Swapping side chains in a minibinder against a CdiI immunity protein

The target was a CdiI immunity protein domain-containing protein from an Acetobacteraceae bacterium, and the sequence used may be just one domain of it. The binder was a helical minibinder of 64 residues. Every structure and binding outcome here came from computational prediction, with nothing measured in the laboratory.

The target sequence was: MSKMSLTKLRSWEKRFPELCHFLRCYLNNMIFEELDQGETTEEITILMVQNQFRTYSKKVLEQLSELIALIKKGKIDANQFLKEIWSEKLYEYNHISTLEWFEIIEKILKENVPKRKKDPLDPDDFED

The starting binder was: MSEEEMKKIIKKEAKEIAELLKNPKLRREGFIKAIRFNQYLYEKGKDVFKEYDEFIKELKKALN

The site lay mostly on target helices, in the stretch from P17 to Y56, and took in some loop residues and part of the acidic C-terminal region. Each design made one swap in the parent sequence, meaning the best binder found up to that point, and was judged against it.

The first design changed I to V at position 32, in the binder's second helix. The starting binder had no reliable placement on the target, so the isoleucine had no known partners. Predicted affinity stayed about the same. The valine version could not be placed with confidence either, so this said little about the position, and the parent sequence was kept.

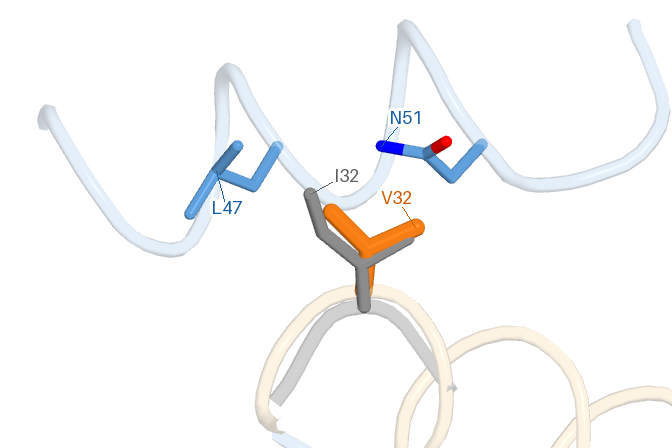
The swap of I to V at position 32 is shown near target L47 and N51, with the old side chain in gray, the new one in orange and target residues in blue. Each close-up shows one of several predicted models, with close polar atoms joined by dashes; the text goes by what most predictions agree on, which may be fewer bonds.

On the same helix came Y to L at position 42, again with no trustworthy contacts for the old residue. The swap was predicted to leave binding essentially unchanged, and it was set aside. The docking remained uncertain, and without a settled interface, a neutral result could not show whether the ring and hydroxyl were dispensable.

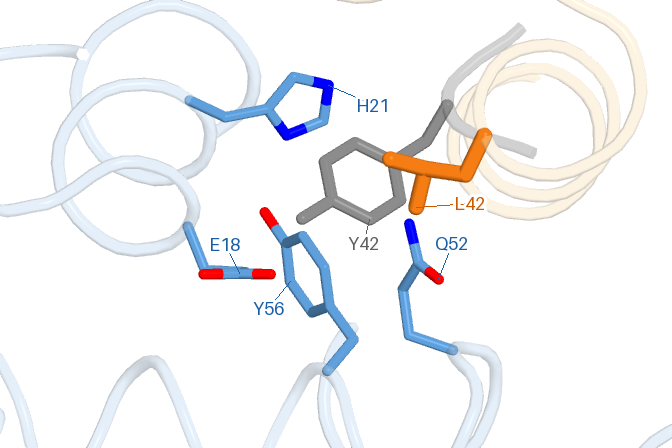
Y to L at position 42 is shown with target E18, H21, Q52 and Y56.

Next was E to R at position 13, in the first helix, where the glutamate likewise had no assignable partner. This was predicted to improve binding greatly, and the design became the parent sequence. The binder now took a defined pose, with R13 forming a salt bridge to target D128. That residue ends a run of acidic side chains, so the charge reversal probably turned a repulsion into an attraction.

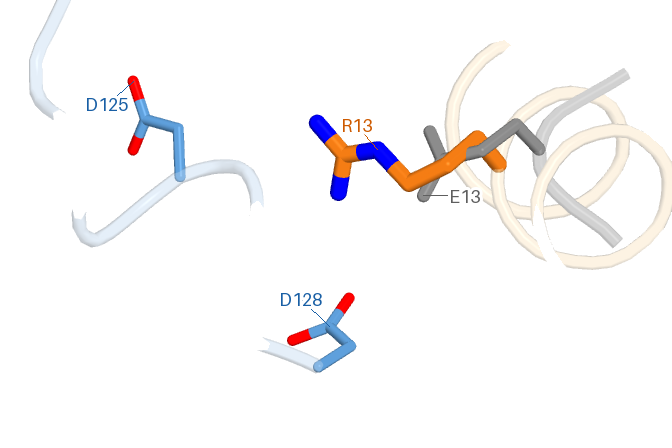
E to R at position 13 is shown with target D125 and D128.

The following design changed R to V at position 27, in the second helix, where the arginine lay against target L35 and Q37. Predicted affinity decreased sharply, and the swap was dropped. The binder no longer had a dependable pose. Arginine offers a long stem that can rest on neighboring side chains and a charged tip suited to an acidic neighborhood, and valine may have failed for lack of either.

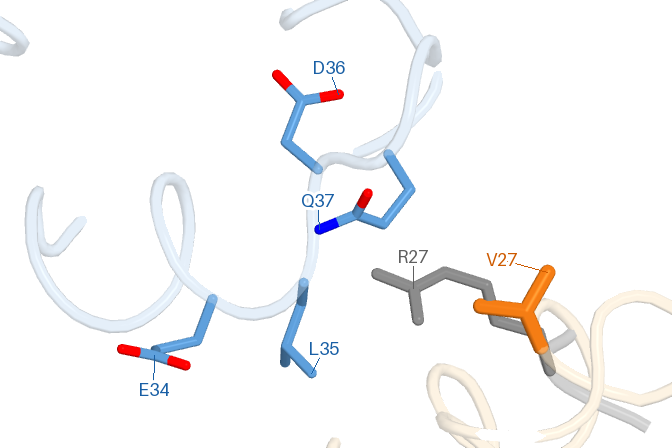
R to V at position 27 is shown with target E34, L35, D36 and Q37.

Further along that helix, K to Y at position 33 replaced a lysine that made no consistent contact with the target. The swap was expected to reduce affinity substantially, so the lysine stayed. The tyrosine did reach target F126, and the binder gained other contacts nearby, at D122 and E127. But binder R27, F31 and I35 lost their hold on target Q37, I44 and M48, respectively. The binder seemed to have traded its fit against the helices for a less useful grip on the C-terminal region, while also giving up a positive charge.

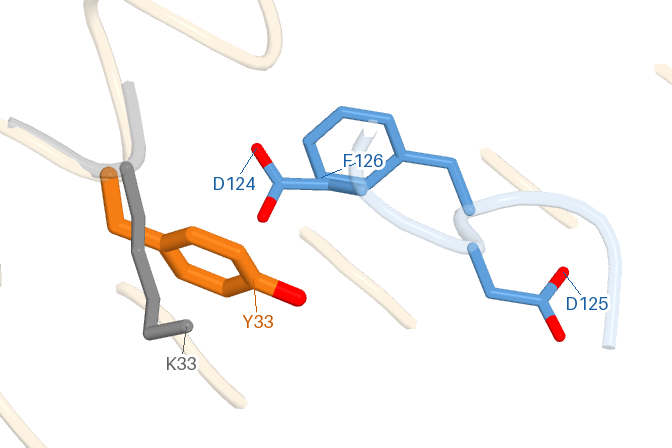
K to Y at position 33 is shown with target D124, D125 and F126.

Then came F to Y at position 31, also in the second helix. The phenylalanine nestled among target L35, I44, L47 and M48. Adding the hydroxyl was predicted to impair binding, and it was not retained. The tyrosine kept the leucines and the isoleucine as neighbors but lost M48. A hydroxyl is costly to bury without a hydrogen-bond partner, and this greasy patch apparently offered none.

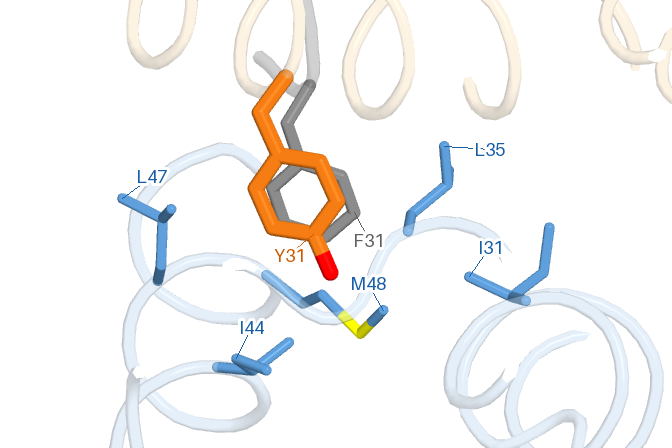
F to Y at position 31 is shown with target I31, L35, I44, L47 and M48.

In the third helix, the swap was Y to P at position 52. The tyrosine touched target C25 and I31 and made a hydrogen bond to the C25 backbone. Predicted affinity decreased, leaving the parent sequence in place. Proline retained only the touch on C25, and binder F49 came away from target H21, R24 and C25. Because proline cannot donate a backbone hydrogen bond, it may have disturbed the helix as well as removing the ring.

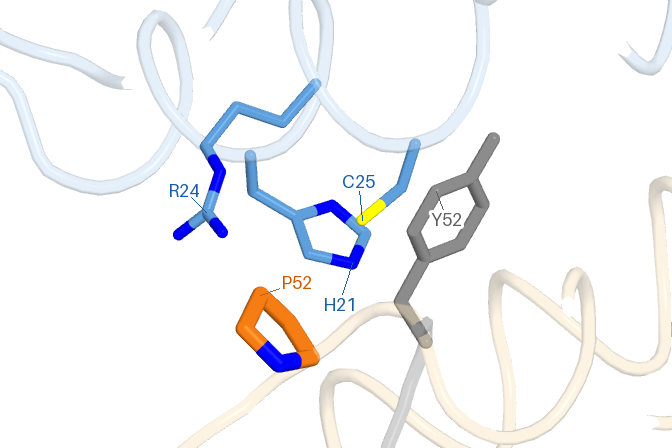
Y to P at position 52 is shown with target H21, R24 and C25, the old binder laid onto the new pose.

Back in the first helix, K to D at position 12 replaced a lysine that only grazed target D128. No real change in affinity was expected, and the swap was not adopted. The aspartate had no lasting partner, while binder R27 picked up a hydrogen bond to target Q37. Charge thus seemed to matter much less here than next door at position 13, presumably because this side chain was hardly engaged.

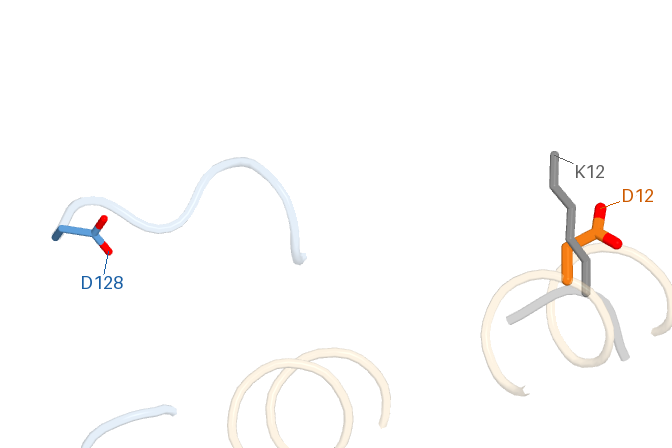
K to D at position 12 is shown with target D128.

Another design changed R to K at position 36, in the second helix. The arginine made hydrogen bonds to target N51 and the backbone of P120, and leaned on L121. The swap was predicted to impair binding, so arginine was kept. Lysine gave up those contacts for a salt bridge with target D125. The charge was the same, which suggested that the value lay in arginine's broad tip, able to donate hydrogen bonds in several directions.

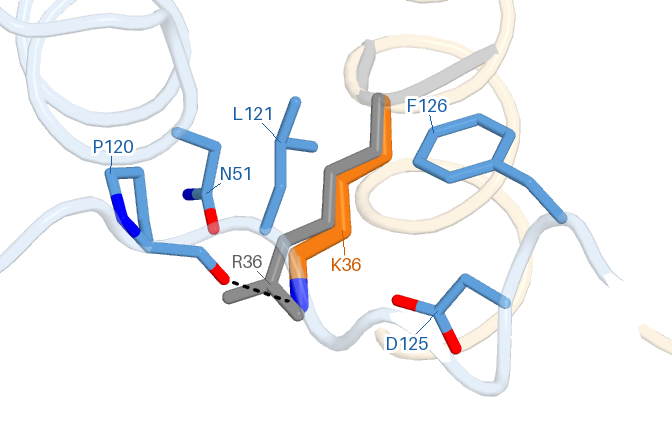
R to K at position 36 is shown with target N51, P120, L121, D125 and F126.

In the third helix, F to M at position 49 replaced a ring that rested against the target's E13, H21, R24 and C25. This swap was expected to enhance affinity, and it joined R13 in the new parent sequence. Methionine touched only R24 and C25, so the contacts alone did not explain the gain. A flexible chain may simply have fitted this spot more easily than a rigid ring.

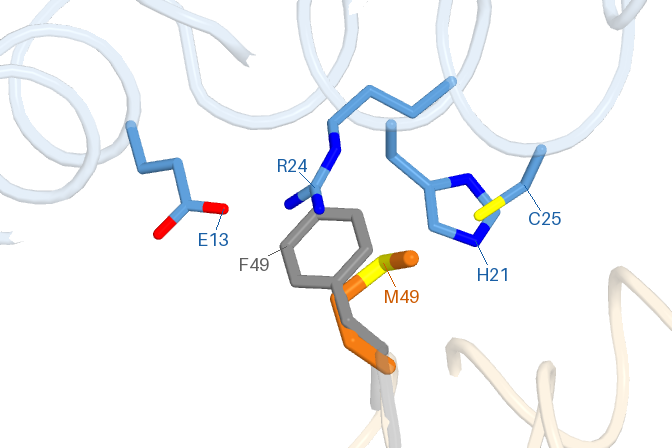
F to M at position 49 is shown with target E13, H21, R24 and C25.

The next swap was I to V at position 35, in the middle of the second helix. The isoleucine sat among target Y26, L47, M48 and N51, and its backbone made a hydrogen bond to Y26. Predicted affinity held roughly level, and the parent sequence stood. Valine lost L47 but preserved the rest, including the hydrogen bond, and binder L59 gained a contact with target L35. The position could apparently spare a carbon when the branching stayed the same.

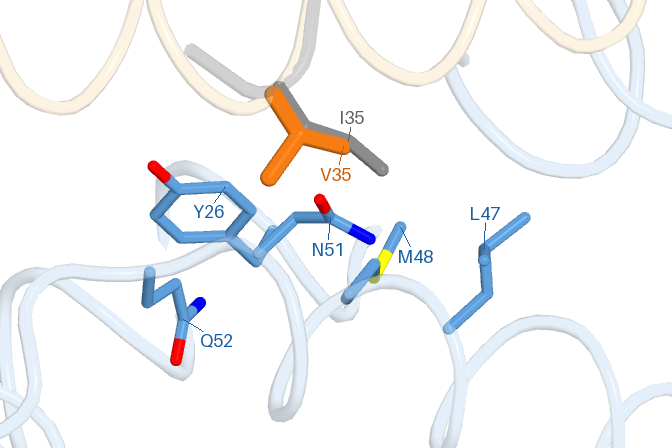
I to V at position 35 is shown with target Y26, L47, M48, N51 and Q52.

That same isoleucine, with the same neighbors, was then replaced by I to L at position 35. Here predicted affinity decreased steeply, and the design was discarded. Leucine touched target Y26 and L47 but lost M48 and N51, and the backbone hydrogen bond moved to Q52. Despite some new contacts elsewhere, binder F31, I32 and R36 slipped off target I44, L47 and N51, respectively. Isoleucine and valine branch at the first side-chain carbon and leucine branches one further out, so shape probably counted for more than size.

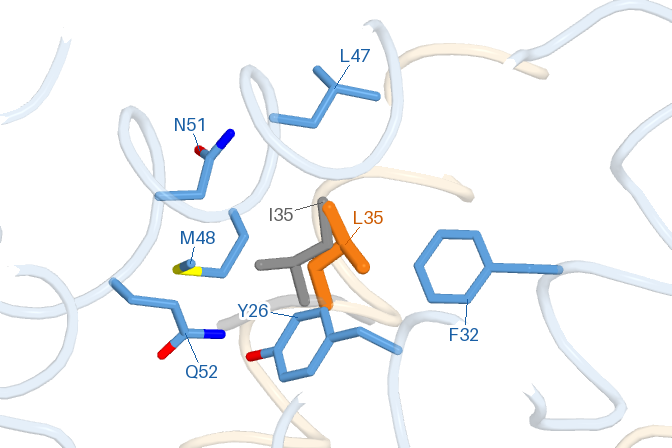
I to L at position 35 is shown with target Y26, F32, L47, M48, N51 and Q52.

With Y to E at position 42, an earlier position was revisited in a docked binder. The tyrosine now lay against target E18, H21 and Y56 and made a hydrogen bond to E18. The swap was predicted to impair binding severely and was rejected. Glutamate found no stable partner and the pose shifted, forming some new contacts but breaking the hydrogen bond from binder I35 to target Y26. Losing the ring and placing a negative charge near E18 could both have contributed. Leucine had probably looked harmless here because that earlier binder had no settled interface to lose.

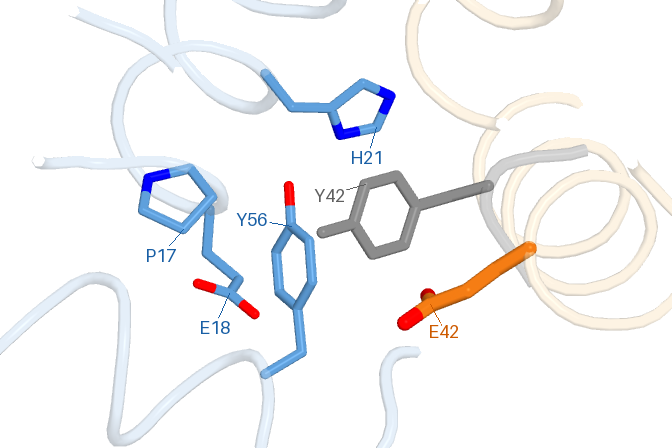
Y to E at position 42 is shown with target P17, E18, H21 and Y56.

Nearby, Y to V at position 40 removed a ring that rested on target P123. A large reduction in affinity was expected, and the tyrosine remained. Valine touched target F126 instead, while binder R36 lost its packing against N51 and F126. Binder N38 also switched its hydrogen bond from the target's C25 backbone to Y26. Aromatic rings stack well on proline, and this pairing may have held the C-terminal region where R36 could use it.

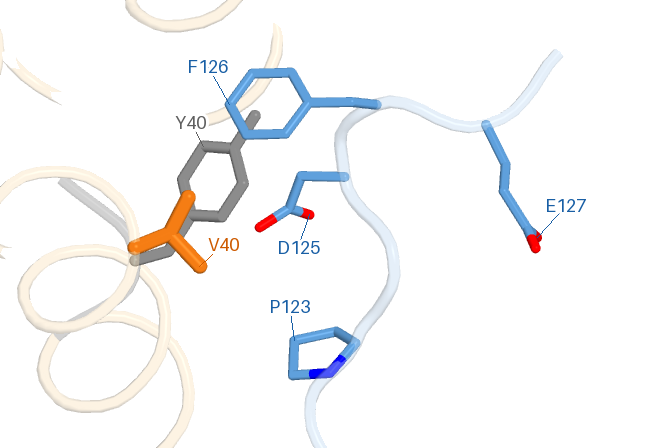
Y to V at position 40 is shown with target P123, D125, F126 and E127.

The design with R to Y at position 27 replaced the arginine that, in this parent sequence, lay against target Q37. Predicted affinity decreased markedly, and the swap went no further. As with valine, the model could no longer place the binder reliably. Since both a small and a large neutral residue fared badly, arginine's charge or flexibility looked more important than bulk, although no salt bridge was seen to support this.

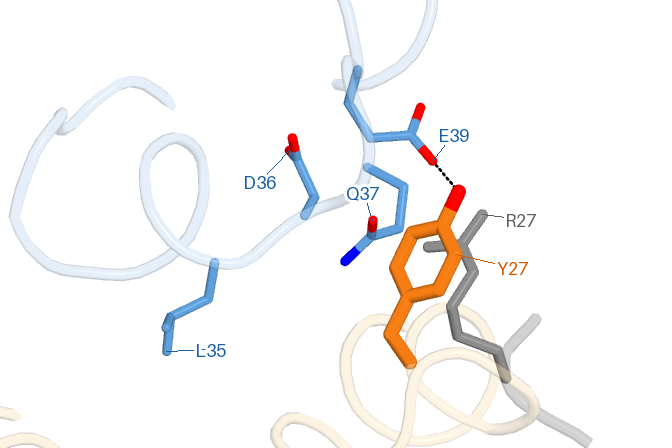
R to Y at position 27 is shown with target L35, D36, Q37 and E39.

Then came Q to Y at position 39, in the second helix. The glutamine fitted among target Y26, Q52, F53 and Y56. Both its backbone and its side chain made hydrogen bonds to Y26, and it also bonded to the F53 backbone. The swap was predicted to impair binding drastically, so glutamine stayed. No credible pose remained. Tyrosine was probably too bulky for this space and unable to reproduce the amide's ability to both donate and accept.

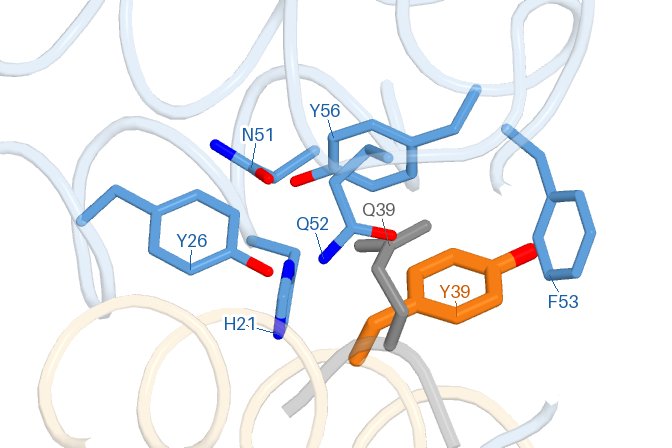
Q to Y at position 39 is shown with target H21, Y26, N51, Q52, F53 and Y56.

The best design overall therefore carried E to R at position 13 and F to M at position 49. It had a confidently modelled interface and was predicted to bind far better than the starting binder.

Its sequence was: MSEEEMKKIIKKRAKEIAELLKNPKLRREGFIKAIRFNQYLYEKGKDVMKEYDEFIKELKKALN

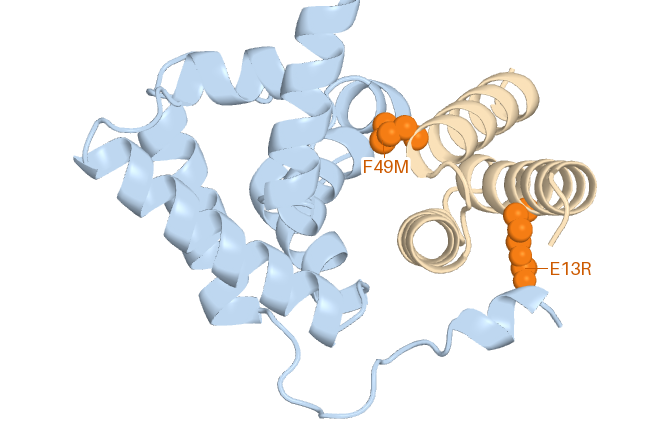
The whole final complex is shown with the target in pale blue, the binder in pale orange and the side chains that differ from the start as orange spheres.

Taken together, the predictions favored an interface carried by the binder's second helix. Against the target's nonpolar patch of L35, I44, L47 and M48, they favored phenylalanine at position 31 and isoleucine or valine at 35. They preferred glutamine at 39 for hydrogen bonds around target Y26, tyrosine at 40 against P123, and tyrosine at 42 beside E18. Arginine was favored at 27 near target Q37, at 36 near N51, and at 13, although its bridge to D128 was not among the final model's contacts. On the third helix, methionine at 49 and tyrosine at 52 suited the surface around target C25.

The predictions argued against a hydroxyl at binder position 31, leucine at 35, a ring at 33 or 39, proline at 52 and acidic residues at 13 or 42. They also discouraged neutral replacements at 27, lysine at 36 and a short side chain at 40. Above all, they favored side chains that preserved the seating of the second helix, since new contacts made at its expense came with weaker predicted binding.